# Mutating a minibinder against a transcriptional regulator

The target is a transcriptional regulator, or possibly one domain of it: MSKQAEATGRRQSPVHTHPDDVPVLTALSALADPVRMHLIRTLAEHPDWTLSCSNFDVSVGRAAKSHHFSVLRDAGLVEQRDQGTKRLNRLRREEFDARFPGLLDLVLRAD

The starting design is an 80-residue minibinder: QSSKELEKVDVSKLKTDEEKADFGFQLLRNGAKTESLKLLEKAEKTFEKVEKQPGLFYKLVEVTIKRVKQLIKEVKKKSQ

This is the structural model for those sequences.
Amino acid sequence: MSKQAEATGRRQSPVHTHPDDVPVLTALSALADPVRMHLIRTLAEHPDWTLSCSNFDVSVGRAAKSHHFSVLRDAGLVEQRDQGTKRLNRLRREEFDARFPGLLDLVLRAD
Amino acid sequence: QSSKELEKVDVSKLKTDEEKADFGFQLLRNGAKTESLKLLEKAEKTFEKVEKQPGLFYKLVEVTIKRVKQLIKEVKKKSQ
Repeated sequence: MSKQAEATGRRQSPVHTHPDDVPVLTALSALADPVRMHLIRTLAEHPDWTLSCSNFDVSVGRAAKSHHFSVLRDAGLVEQRDQGTKRLNRLRREEFDARFPGLLDLVLRAD
Repeated sequence: QSSKELEKVDVSKLKTDEEKADFGFQLLRNGAKTESLKLLEKAEKTFEKVEKQPGLFYKLVEVTIKRVKQLIKEVKKKSQ
């Protein structure tokens, strides 16, 4: 999310990379972070489009949280849409699994 | 890339394990969509060129090779 877009009071839809266009190291790098893994696990436990960015209580600042979501968008893991003043999220499970079969299962292990 | 373009790529020119894995995933995606043994077998061979190593990267490659082998079996079964 751009800080300039927030300052203007009207913002553009977030930019996404489709999983088919994501290099393997980009996907792995996105998943190699405890904050981002917490975001992913939380999204996996909730229905699509029910959690806003504010619903994530992470110990990082607002700018760092925004950066984490941009990394997840660039990795094809998260889709965002704006609804009023909220930015809602979904885990792109089906698309990502089609691109990298088994990767999310490996990192989300039921243990 | 089209199936024909993917078939023509010379895998011996891929220098890093990451390049091999990325190309393997392209081959797998297209081979699965088109049920192409040629693309799927190329995917298997490409992933097998990745050196065994610890960590999530190779674990992903390892499970993907198993998936490709299963898809090859399924496609062969349909063609019989």

The site on the target is largely hydrophobic. Helices supply Val24, Leu25, Leu28, Leu103, Leu106 and Val107, loops add Pro23, Phe100 and Pro101, and Asp20 and Arg99 provide charges. The binder meets this surface with its second helix, which carries Glu18, Asp22, Phe25, Leu28 and Arg29, and its fourth, which carries Leu56, Phe57, Leu60 and Val63.

All structures and binding effects here are model predictions, and experiments might show something different. Each trial mutates the running best and is compared with it.

Trial 1. Together, p.Glu18Asp and p.Asp22Glu give a poorer predicted binder. In the starting design, binder Glu18 rests against target Leu25. Binder Asp22 lies against target Pro23 and Val24, hydrogen-bonds to the Val24 backbone and forms a salt bridge with target Arg99. The variant cannot be placed reliably on the target. Both mutations keep the charge and change the length, so reach probably matters at one position or both.

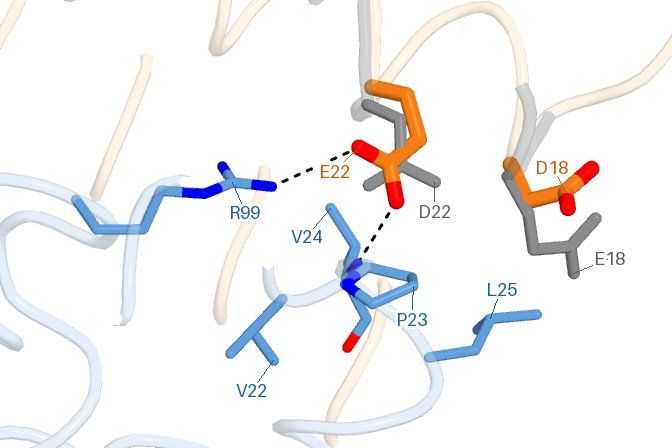
Mutations p.Glu18Asp and p.Asp22Glu near target Pro23, Val24, Leu25 and Arg99, with old side chains gray, new ones orange and target residues blue. Each close-up shows one of several predicted models, with close polar atoms joined by dashes; the text counts only contacts that most of the models share.

Trial 2. With p.Phe25Leu, computed binding goes up. The binder's phenylalanine lies against target Phe100 and Pro101, whereas leucine keeps Phe100 and trades Pro101 for target Val24 and Arg99. A smaller, branched hydrophobic side chain may settle between Val24 and Phe100 more easily than a flat ring does. This design becomes the running best.

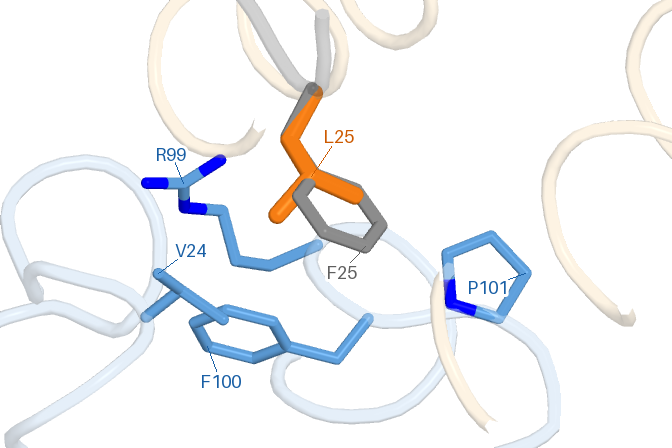
Mutation p.Phe25Leu among target Val24, Arg99, Phe100 and Pro101.

Trial 3. Combining p.Asp22Ser and p.Arg29Ala sends computed binding sharply down. Binder Asp22 and Arg29 form salt bridges with target Arg99 and Asp20, respectively, and Arg29 also touches target Ala98. Neither replacement is charged, and no dependable binding position emerges. The charge pairs plausibly help orient the second helix, although this trial cannot separate their contributions.

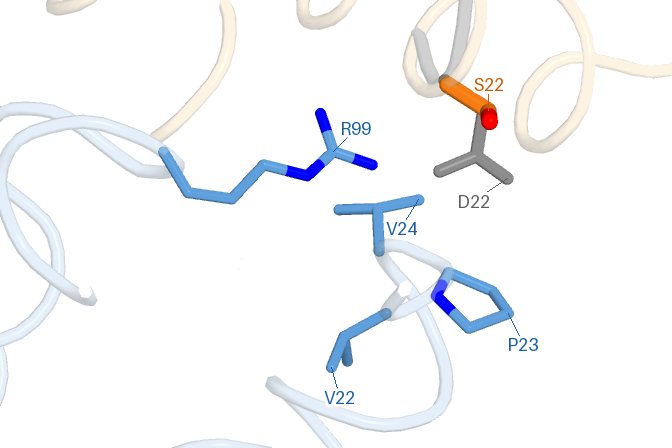
Mutation p.Asp22Ser near target Pro23, Val24 and Arg99, with the variant laid onto the earlier design's pose.

Trial 4. The pair p.Gln26Ala and p.Lys59Leu lowers computed binding. Binder position 26 only grazes target Arg99, and position 59 only grazes target Leu106, both before and after mutation. These contacts do not explain the decline, and the running best stands.

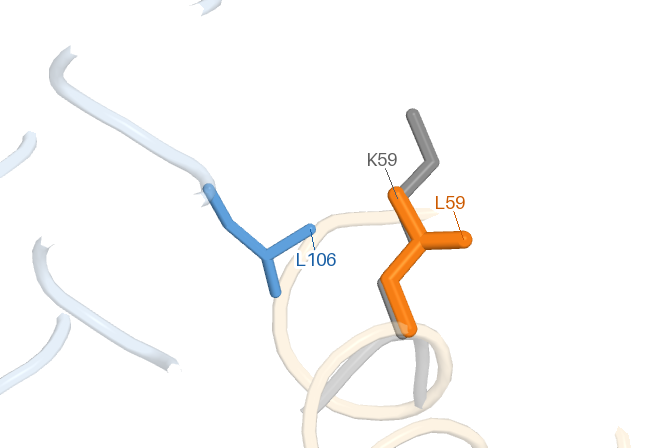
Mutation p.Lys59Leu beside target Leu106.

Trial 5. Making p.Phe57Leu and p.Leu60Phe yields a better predicted binder. Binder position 57 keeps target Leu28 but lets go of Val24, while position 60 extends from target Leu103 to Val24 and Phe100 as well. Elsewhere, binder Leu28 loses target Pro101 and binder Arg29 loses target Ala98. The ring seems to span the hydrophobic surface better from its new position, though this trial alone cannot credit either mutation. Both join the running best.

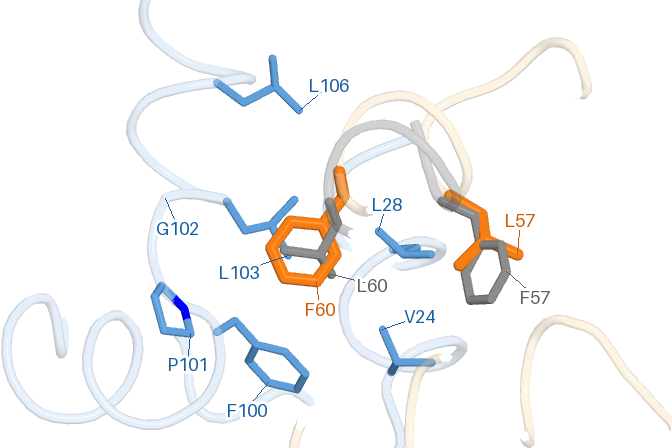
Mutations p.Phe57Leu and p.Leu60Phe facing target Val24, Leu28, Phe100 and Leu103.

Trial 6. After p.Arg67Met, computed binding falls steeply. Arg67, on the binder's fourth helix, leans on target Pro101; methionine keeps that contact and adds target Gly102. The contacts therefore do not account for the loss. Arginine's charge or polar tip may suit the surroundings of this loop, although no salt bridge is seen.

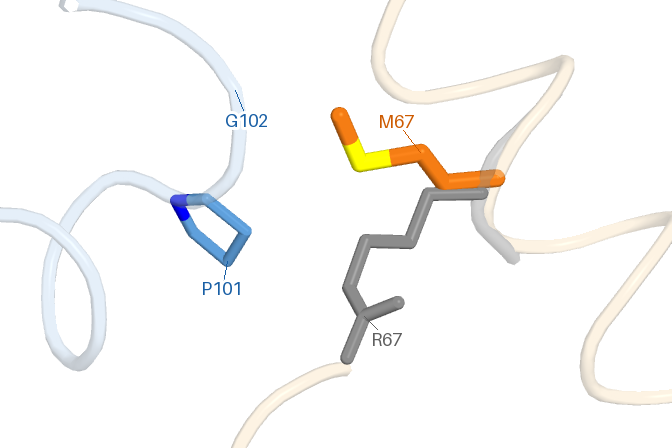
Mutation p.Arg67Met next to target Pro101 and Gly102.

Trial 7. A design carrying p.Arg29His and p.Leu56Gln is a far poorer predicted binder. In the running best, Arg29 pairs with target Asp20, and Leu56 nestles among target Leu28, Leu103, Leu106 and Val107. The variant's placement is too uncertain to read contacts from. A polar amide in that oily cluster could be costly, as could losing the salt bridge, so neither mutation takes the blame alone.

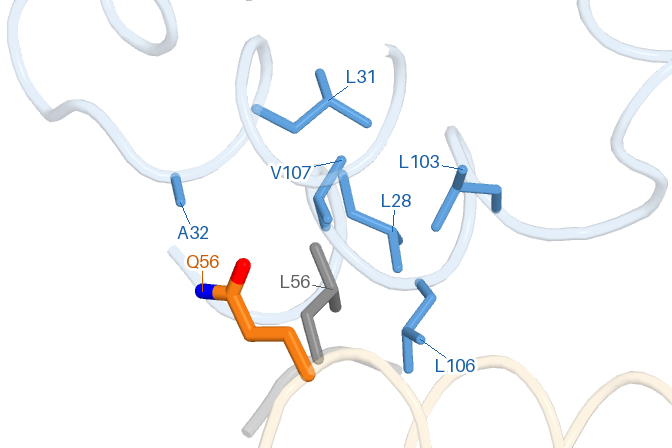
Mutation p.Leu56Gln among target Leu28, Leu103, Leu106 and Val107, with the variant superimposed on the earlier design's pose.

Trial 8. On its own, p.Leu57Val takes computed binding far down. Binder Leu57 touches target Leu28, but with valine the model finds no convincing arrangement of the complex. Valine is shorter than leucine and phenylalanine, which both reach Leu28, and its branching next to the backbone is less favorable in a helix. Either property could be responsible.

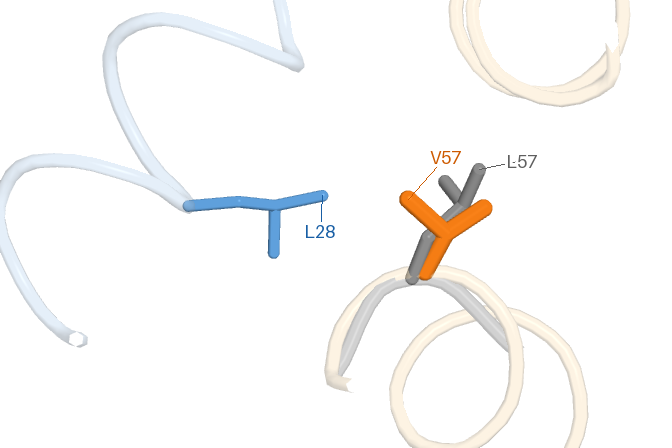
Mutation p.Leu57Val opposite target Leu28.

Trial 9. Introducing p.Lys4Ile and p.Leu56Ile makes a poorer predicted binder. Position 4, on the binder's first helix, has no consistent target contact with either residue. At position 56, isoleucine retains target Leu28, Leu106 and Val107 but misses Leu103. Shape may thus matter here as well as hydrophobicity, though an effect of position 4 cannot be excluded.

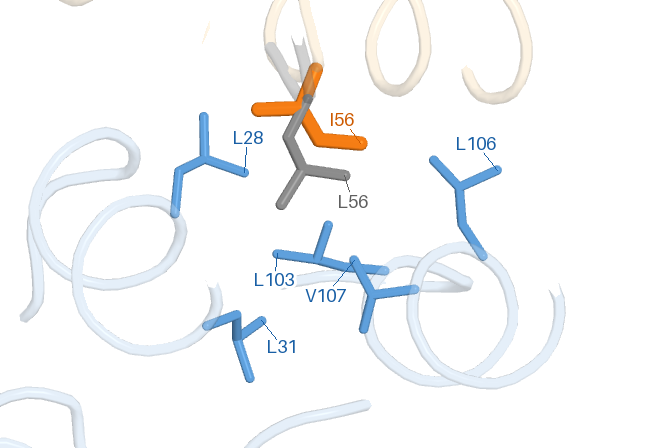
Mutation p.Leu56Ile with target Leu28, Leu31, Leu103, Leu106 and Val107.

Trial 10. When p.Arg29His is tried alone, computed binding goes down. The binder's salt bridge to target Asp20 disappears, and histidine merely brushes target Ala98. Being shorter and mostly uncharged, it is probably a weak partner for the aspartate. The loss is milder than in trial 7, suggesting that glutamine at binder position 56 adds harm there.

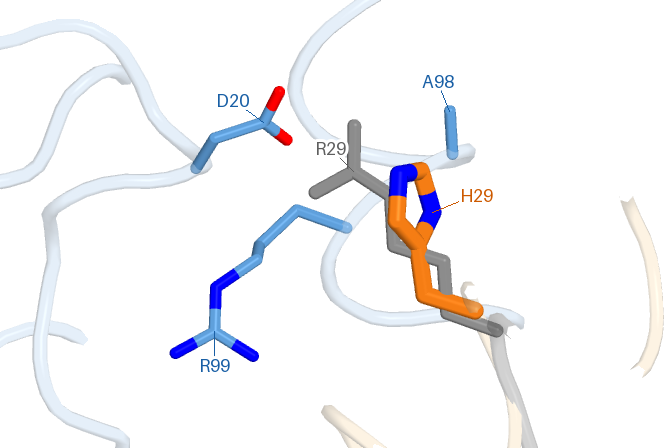
Mutation p.Arg29His near target Asp20, Ala98 and Arg99.

Trial 11. The mutation p.Val63Trp lowers computed binding. Binder Val63 only skims target Gly102 and Leu106, and tryptophan presses against both. However, binder Asp22 loses its hydrogen bond to the target Val24 backbone, and binder Leu56 loses target Leu103 and Leu106. The large ring appears to gain local contact by disturbing the fit elsewhere.

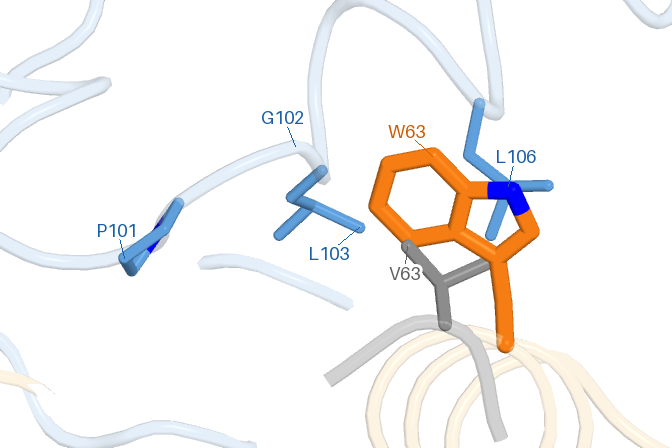
Mutation p.Val63Trp beside target Pro101, Gly102, Leu103 and Leu106.

Trial 12. The reversal p.Phe60Leu gives a poorer predicted binder. Leucine keeps target Leu103 but no longer reaches Val24 or Phe100. Binder Leu57 picks up target Val24, while binder Arg67 loses target Pro101. Because only position 60 changes, this isolates a benefit of Phe60 alongside Leu57, probably from the ring's wider coverage.

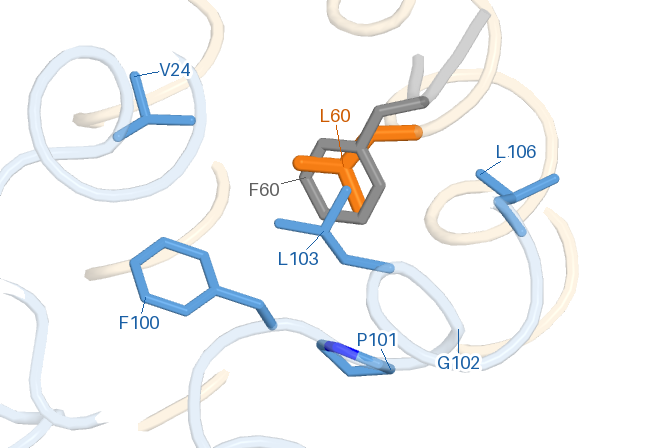
Mutation p.Phe60Leu facing target Val24, Phe100 and Leu103.

Trial 13. With another reversal, p.Leu25Phe, computed binding drops a long way. Binder Leu25 now touches target Val24 and Phe100. Phenylalanine keeps Val24 but exchanges Phe100 for target Pro101, which binder Phe60 also begins to touch. As in trial 2, leucine seems to fit better, and a ring may be even harder to accommodate with Phe60 sharing the same patch.

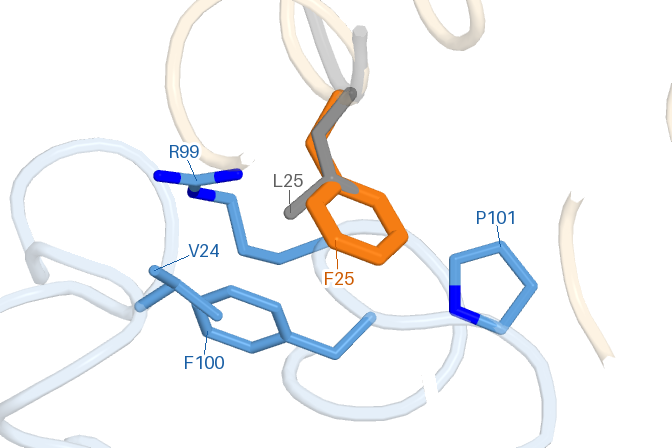
Mutation p.Leu25Phe among target Val24, Arg99, Phe100 and Pro101.

Trial 14. The mutation p.Glu18Ala raises computed binding. Both glutamate and alanine touch target Leu25, so no new contact explains the gain. Alanine may help by removing a charge from beside a hydrophobic residue, or by favoring the binder's helix. It is carried forward in the running best.

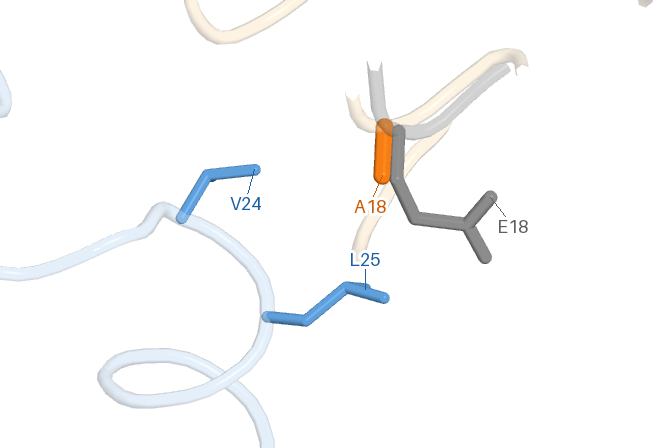
Mutation p.Glu18Ala next to target Val24 and Leu25.

Trial 15. Pairing p.Leu25Met with p.Arg67Leu produces a much poorer predicted binder. Beforehand, binder Leu25 meets target Val24 and Phe100, and binder Arg67 meets target Pro101; afterward, the complex has no well-defined arrangement. Trial 6 makes the loss of arginine a reasonable suspect, but the more flexible methionine at position 25 may also contribute.

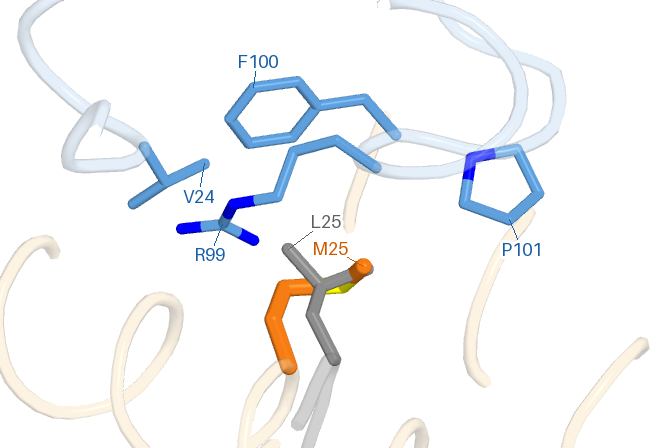
Mutation p.Leu25Met near target Val24, Arg99, Phe100 and Pro101.

Trial 16. With p.Ala18Trp, computed binding goes down. Binder Ala18 touches only target Leu25, whereas tryptophan also covers target Val24 and Leu28. Binder Ala21 gains contact with Val24 too, but binder Leu25 and Phe60 both lose it. As in trial 11, added bulk seems to displace more useful packing.

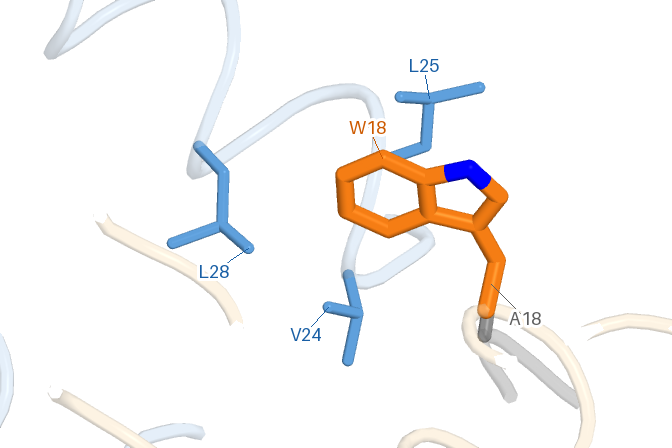
Mutation p.Ala18Trp beside target Val24, Leu25 and Leu28.

The overall best is the design from trial 14, which carries p.Glu18Ala, p.Phe25Leu, p.Phe57Leu and p.Leu60Phe. It is a far better predicted binder than the starting design, and its interface is modelled with confidence.

Its sequence is: QSSKELEKVDVSKLKTDAEKADFGLQLLRNGAKTESLKLLEKAEKTFEKVEKQPGLLYKFVEVTIKRVKQLIKEVKKKSQ

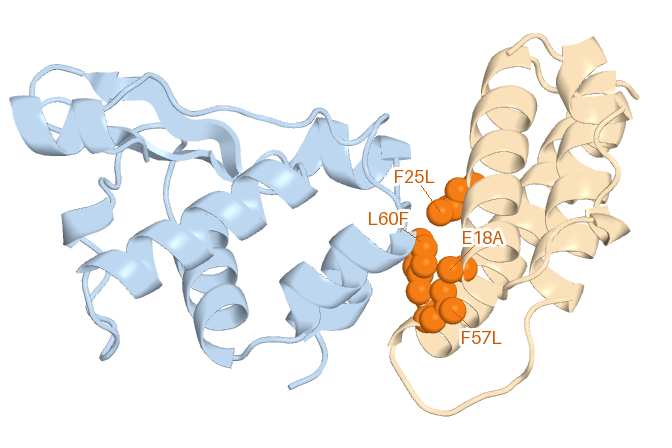
The whole final complex, with the target pale blue, the binder pale orange and the side chains that differ from the start as orange spheres.

Against this target, the predictions favor a closely fitted hydrophobic center. On the binder, that means leucine at 25 against target Val24 and Phe100, and phenylalanine at 60 spanning target Val24, Phe100 and Leu103. Binder position 57 calls for a hydrophobic side chain long enough to reach target Leu28; leucine serves, though its advantage over phenylalanine is never isolated. Binder Leu56 covers target Leu28, Leu103, Leu106 and Val107 and looks worth keeping, although its replacements are tested only in pairs.

Around that center, the predictions favor keeping the binder's Arg29 opposite target Asp20, its Arg67 by target Pro101, and a small alanine at 18 against target Leu25. They also support binder Asp22 for target Arg99 and the Val24 backbone, again from paired mutations only. The binder changes to avoid are tryptophan at 18 or 63, phenylalanine at 25, histidine at 29, valine at 57, leucine at 60 and methionine at 67. A side chain that touches more of the target can still lower computed binding, so judge each mutation by what happens across the whole interface.